# Tuning a minibinder against a bacterial HU family DNA-binding protein

Target HU sequence: MNKSELVEAMAAAADISKASAERALDGATSAISGALKAGDQVTIVGFGSFLVGERGARMGRNPRTGESIQIKASKSPKFRAGKALKDAVN

Starting binder, 75 residues: SEEDEEFREFLKEMAASIKEEAKEIKEMARKSGNLEAGRKALAILNIMALIVAIMYAKFGGDEEEFLENFGIDDD

Predicted complex (target, then binder):
Amino acid sequence: MNKSELVEAMAAAADISKASAERALDGATSAISGALKAGDQVTIVGFGSFLVGERGARMGRNPRTGESIQIKASKSPKFRAGKALKDAVN
Amino acid sequence: SEEDEEFREFLKEMAASIKEEAKEIKEMARKSGNLEAGRKALAILNIMALIVAIMYAKFGGDEEEFLENFGIDDD
């Protein structure tokens, strides 16, 4: 399935134009990306969760010079399928 | 930008995690014999991967290349 097929399915299900469905999808993906950039998780009940973990900032060493360097904190993404979904499969 | 590049890498890791979850679901379906429930679950995970690909494109990535690399195979 591609974006166009998803937009058409949304338009049919909600009985709206393709243009309106595309705007809704763009809004949804913008909201999800905004939440993930902020370090928030996004849960879609029945589907799953986009999770954001963290790798903490730490001090490392330049292996060439031995000098201490700061290794920035980073985000560690993870997706988990919904429990109901996995339960149905067993 | 550098922030956009960083987020694109984050999205690639997210897609890889979805792909690993899909492997788990395929194995669960094979062991349980609940093949139709397995197919439905994989269809949902493919939509989740598509959402990640759409976000990837919003941040300057190539959506089609992304889906070729992180698409979920149904067999």

The site centres on the target's strand residues Phe47, Phe50, Pro77 and Phe79, flanked by helices carrying Thr29 to Lys37 and Leu85 to Val89. Binder helices 1 and 2 cover this largely hydrophobic surface, with salt bridges to target Arg55 and Lys86.

All structures and binding outcomes here are computed, not measured. Mutations are in the binder, and each mutant is built on and compared with the running best.

## 1. Asn34Lys and Asn69Arg

Loop residue Asn34 touches target Val89 and hydrogen-bonds to its backbone; Asn69 in helix 3 has no stable target contact. With both mutations applied, predicted binding is enhanced, and both are kept.

Lys34 still touches Val89 but now bonds to the backbone of target Asn90. Its longer reach may help, though the two mutations are not tested separately.

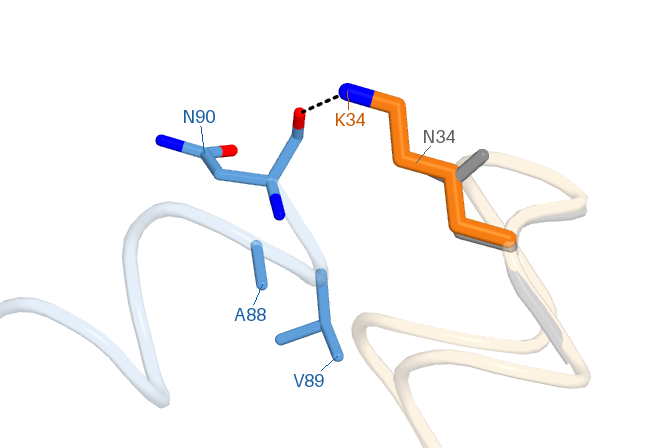
Asn34Lys near target Val89 and Asn90, with the old side chain gray, the new one orange and target residues blue. In every panel, a dashed line is a polar contact in that particular model; the text counts only contacts that most of the models share.

## 2. Ile44Trp

Ile44 in helix 2 rests against target Phe47 and Leu85. Tryptophan here is predicted to disfavor binding and is dropped. It reaches the same two residues, suggesting extra bulk without extra benefit.

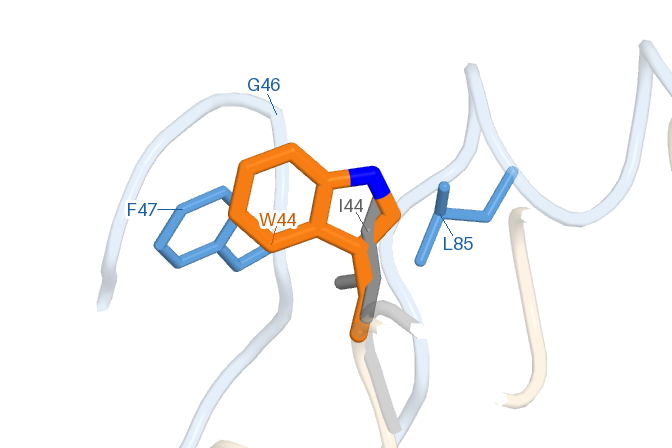
Ile44Trp beside target Gly46, Phe47 and Leu85.

## 3. Glu21Met and Met48Leu

Glu21 in helix 1 touches target Arg80, bonds to the Ala81 backbone and pairs with Lys86. Met48 in helix 2 contacts target Phe47, Phe50 and Phe79. Modelled binding deteriorates sharply versus the running best, which stands.

Leu48 retains all three aromatic partners, while Met21 forms neither the hydrogen bond nor the salt bridge. That polar loss is a plausible cause, but leucine may contribute.

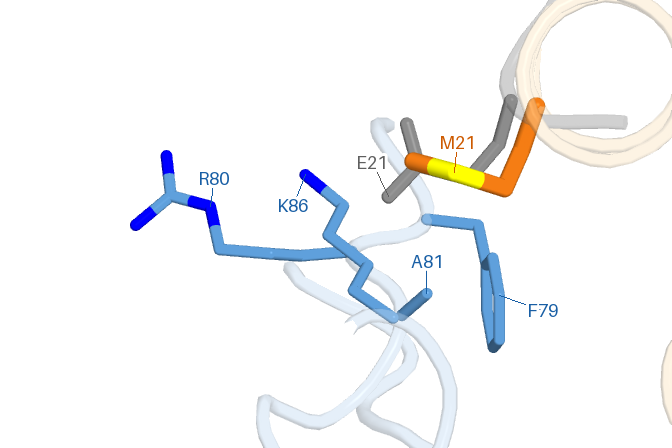
Glu21Met among target Phe79, Arg80, Ala81 and Lys86.

## 4. Phe10Ile and Met14Ile

In helix 1, Phe10 touches target Leu36, Val52, Lys75 and Pro77, and Met14 touches target Phe50 and Pro77 to Phe79. With both replaced, expected binding is reduced, so neither stays.

Ile10 loses Leu36 and Val52, and Ile14 loses Phe79. The shorter, branched side chains apparently cannot reach as far.

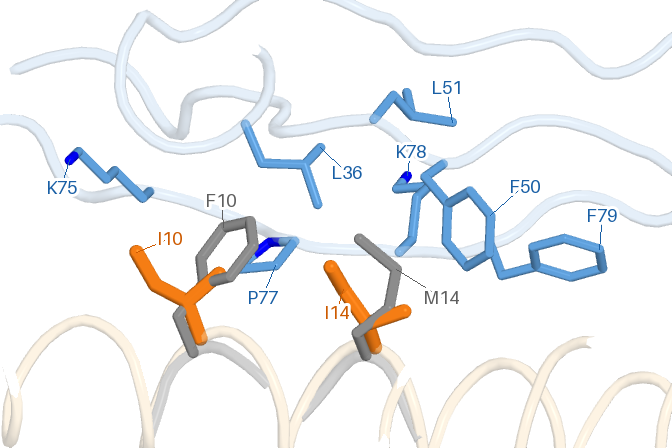
Phe10Ile and Met14Ile against target Leu36, Phe50, Pro77 and Phe79.

## 5. Asp75Gln

The binder's C-terminal Asp75 makes no lasting target contact. Glutamine here is predicted to favor binding and joins the running best. It finds no steady partner either, so contacts do not explain the gain.

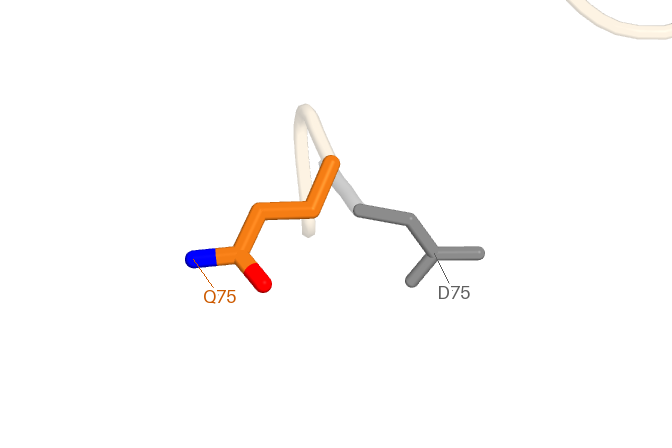
Asp75Gln, with no target residue close enough to draw.

## 6. Phe59His

Phe59 in helix 2 lies against target Ser33 and Lys37. Computed binding holds steady versus the running best, which keeps phenylalanine. His59 gives up Ser33 but hydrogen-bonds to Lys37, perhaps an even trade.

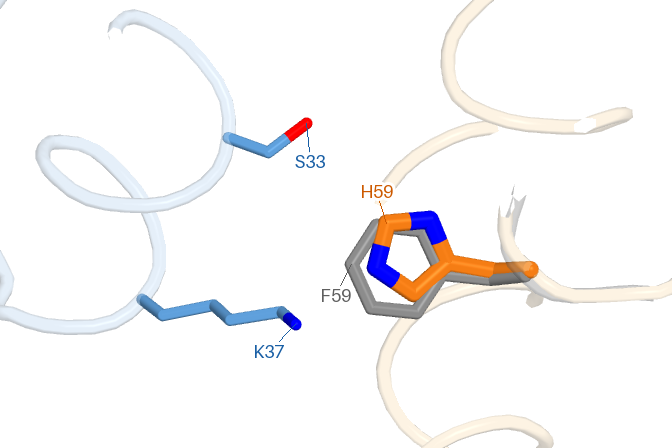
Phe59His beside target Ser33 and Lys37.

## 7. Phe7Gln and Glu13Phe

In helix 1, Phe7 covers target Ser33, Leu36 and Lys37, while Glu13 pairs with target Arg55 and touches Pro77. With these mutations, predicted binding is greatly reduced, and both are discarded.

Gln7 only grazes Lys37, Phe13 keeps Pro77 without the salt bridge, and binder Phe59 loses its contacts too. Lost packing, lost charge pairing or both could be responsible.

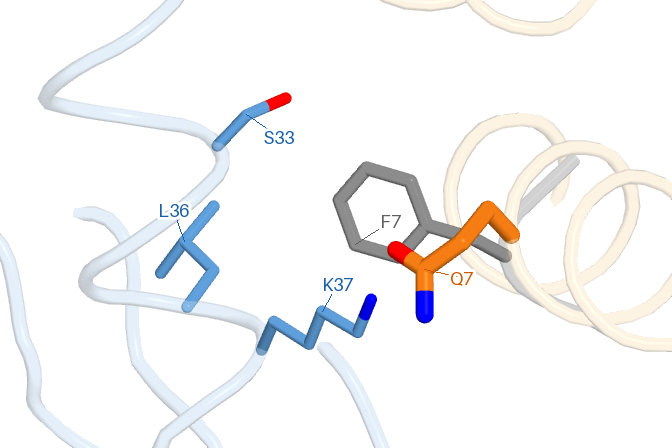
Phe7Gln near target Ser33, Leu36 and Lys37.

## 8. Phe10Ile and Phe59Thr

Phe10 spans target Leu36, Val52, Lys75 and Pro77; Phe59 meets target Ser33 and Lys37. This pair of mutations strongly disfavors modelled binding and is dropped.

Ile10 retains only Pro77, and Thr59 has no stable partner. Removing both rings probably leaves this end of the interface underpacked.

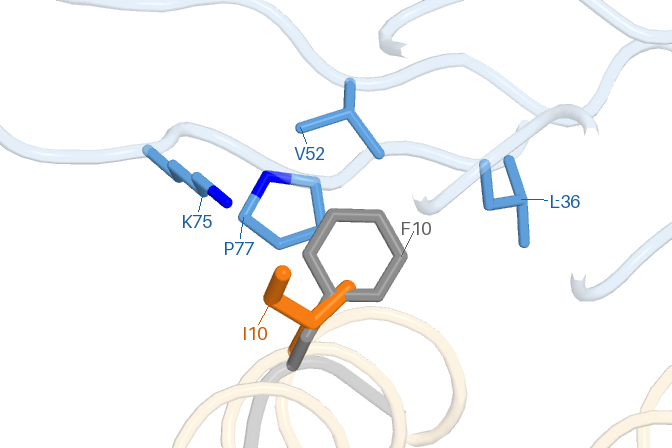
Phe10Ile among target Leu36, Val52, Lys75 and Pro77.

## 9. Leu45Arg

Leu45 in helix 2 sits on target Phe79. Predicted binding deteriorates sharply versus the running best, so leucine stays. Arg45 hardly meets the ring, and placing a charge against this hydrophobic patch is likely costly.

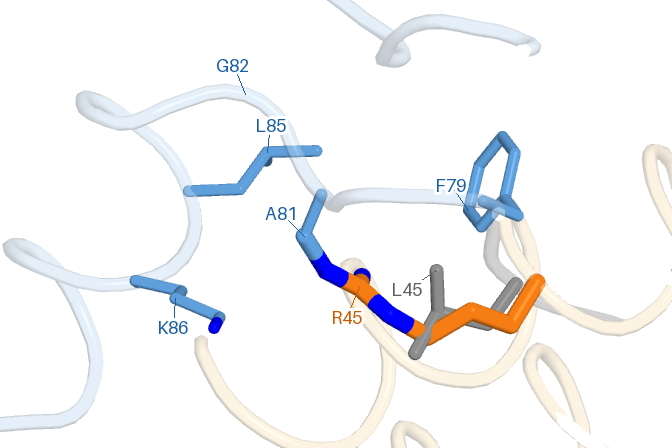
Leu45Arg near target Phe79, Leu85 and Lys86.

## 10. Phe10Asn and Met28Ile

Phe10 bridges target Leu36, Val52, Lys75 and Pro77; Met28, further along helix 1, touches target Lys86, Val89 and Asn90. With both mutated, expected binding is much reduced, and neither is kept.

Asn10 holds only Pro77, and Ile28 loses Lys86. Small, polar asparagine seems a poor substitute for the ring, though its effect is not isolated.

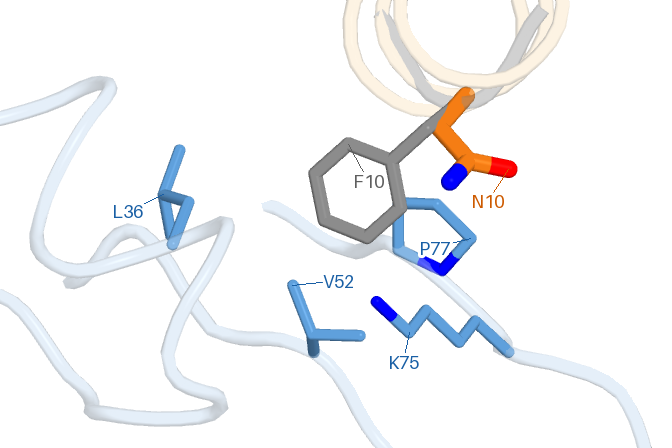
Phe10Asn among target Leu36, Val52, Lys75 and Pro77.

## 11. Ile44Thr and Lys58Gln

In helix 2, Ile44 contacts target Phe47 and Leu85, while Lys58 forms a salt bridge with target Asp26 and touches Thr29. Together the mutations favor predicted binding and are carried forward.

Thr44 keeps both partners, and Gln58 trades the salt bridge for a hydrogen bond to Thr29. Binder Met14 and Ile51 also pick up target Leu36 and Thr29, respectively. The helices may seat better, but neither mutation can claim the credit alone.

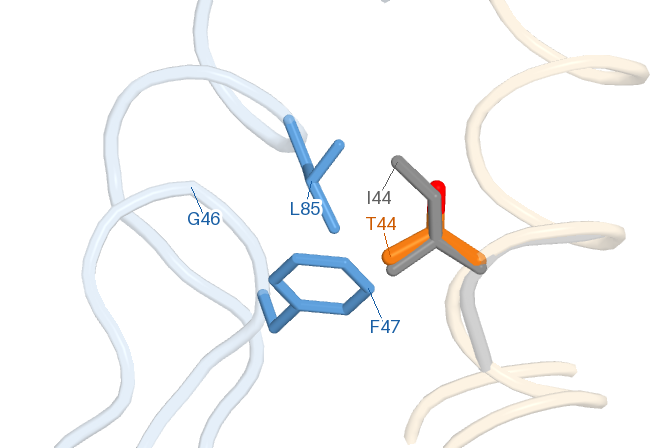
Ile44Thr beside target Gly46, Phe47 and Leu85.

## 12. Phe10Ile

Phe10, still touching target Leu36, Val52, Lys75 and Pro77, is now mutated alone. Computed binding deteriorates steeply versus the running best, which is unchanged. Ile10 reaches only Pro77, supporting the idea that the ring's span matters beyond simple hydrophobicity.

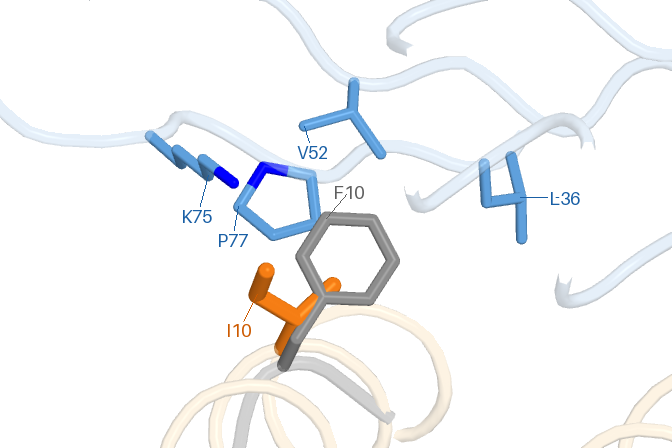
Phe10Ile with target Leu36, Val52, Lys75 and Pro77.

## 13. Glu63Asp

Glu63 in helix 3 just brushes target Lys3. With Glu63Asp applied, predicted binding is reduced, so glutamate stays.

The shorter Asp63 has no steady contact, and packing shifts elsewhere, with both gains and losses. Such a faint original contact does not clearly explain the result.

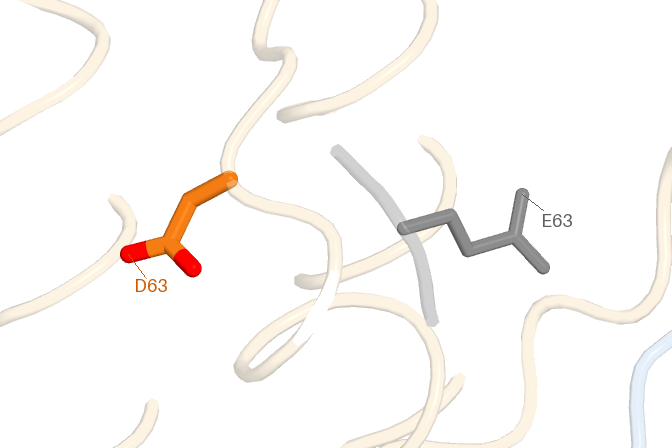
Glu63Asp, with the old binder overlaid on the new pose and no target residue close enough to draw.

## 14. Phe10Trp and Leu45Val

Phe10 contacts target Leu36, Val52, Lys75 and Pro77; Leu45 now touches target Phe79 and Leu85. The two mutations strongly disfavor modelled binding and are discarded.

Trp10 swaps Lys75 for target Gly56, Val45 loses Leu85, and binder Glu13 loses its salt bridge to target Arg55. An oversized ring, an undersized valine or both may be to blame.

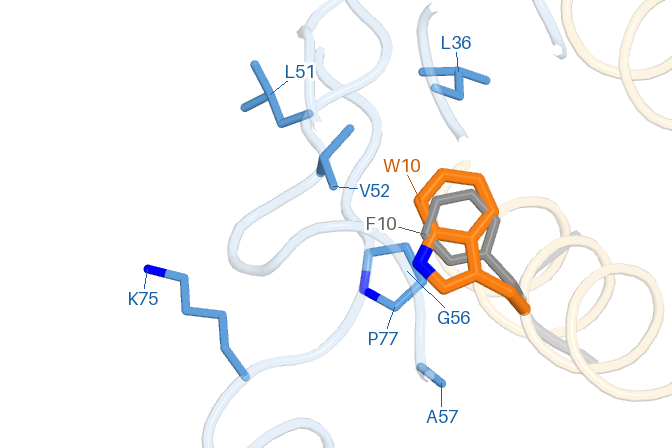
Phe10Trp among target Leu36, Val52, Gly56, Lys75 and Pro77.

## 15. Met48Val

Met48 nestles among target Phe47, Phe50 and Phe79. Expected binding deteriorates versus the running best, so methionine remains.

Val48 touches all three, though binder Val52 loses target Phe50. Long, flexible methionine probably fills the space between the rings better.

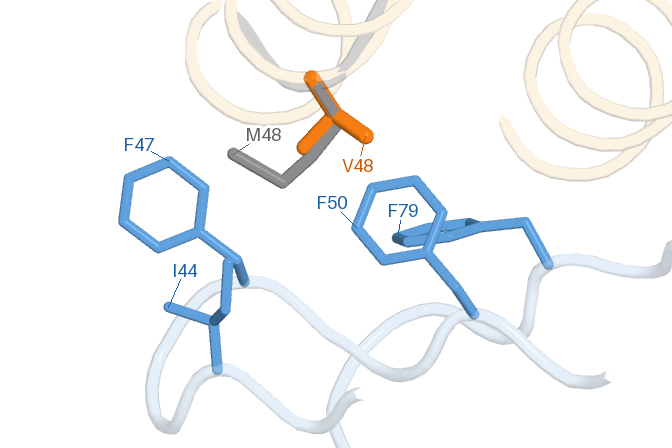
Met48Val against target Phe47, Phe50 and Phe79.

## 16. Ala37Thr and Ile51Arg

In helix 2, Ala37 touches target Ala88 and Ile51 touches target Thr29. With both mutations applied, predicted binding is greatly reduced, and they are dropped.

The binder cannot be placed reliably, so its new contacts are unknown. Burying arginine or crowding the alanine site are only possible explanations.

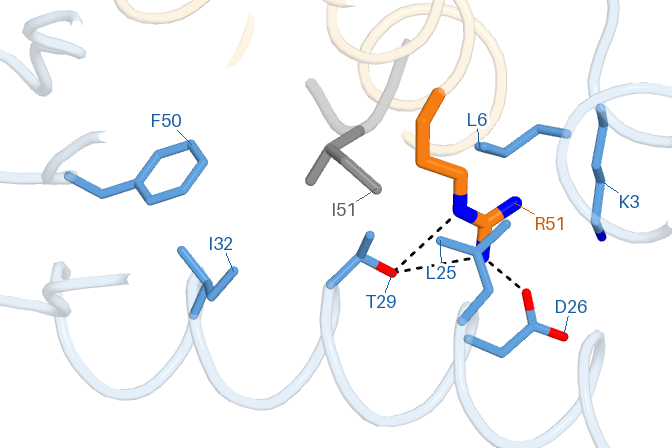
Ile51Arg with target Leu25, Thr29, Ile32 and Phe50.

## The final design and what the target wants

The overall best is mutant 11, carrying Asn34Lys, Ile44Thr, Lys58Gln, Asn69Arg and Asp75Gln. Its predicted binding is far better than the starting design's, and its interface is modelled with confidence.

Final sequence: SEEDEEFREFLKEMAASIKEEAKEIKEMARKSGKLEAGRKALATLNIMALIVAIMYAQFGGDEEEFLERFGIDDQ

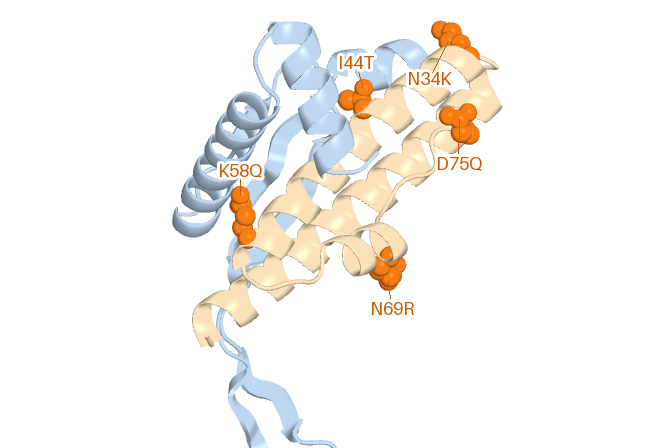
The final complex, with the target pale blue, the binder pale orange and mutated side chains as orange spheres.

The predictions favor a hydrophobic centre on the binder: phenylalanine at 10 spanning target Leu36, Val52 and Pro77, leucine at 45 on target Phe79, and methionine at 48 among the target's three phenylalanines. Paired mutations also suggest keeping binder Phe7 and the salt bridges from Glu13 and Glu21 to target Arg55 and Lys86.

Polar side chains fit elsewhere: the models favor binder Thr44 with Gln58, Lys34 with Arg69, and Gln75, and they tolerate His59. They disfavor shrinking positions 10 or 48, arginine at 45, tryptophan at 44 and, for unclear reasons, aspartate at 63.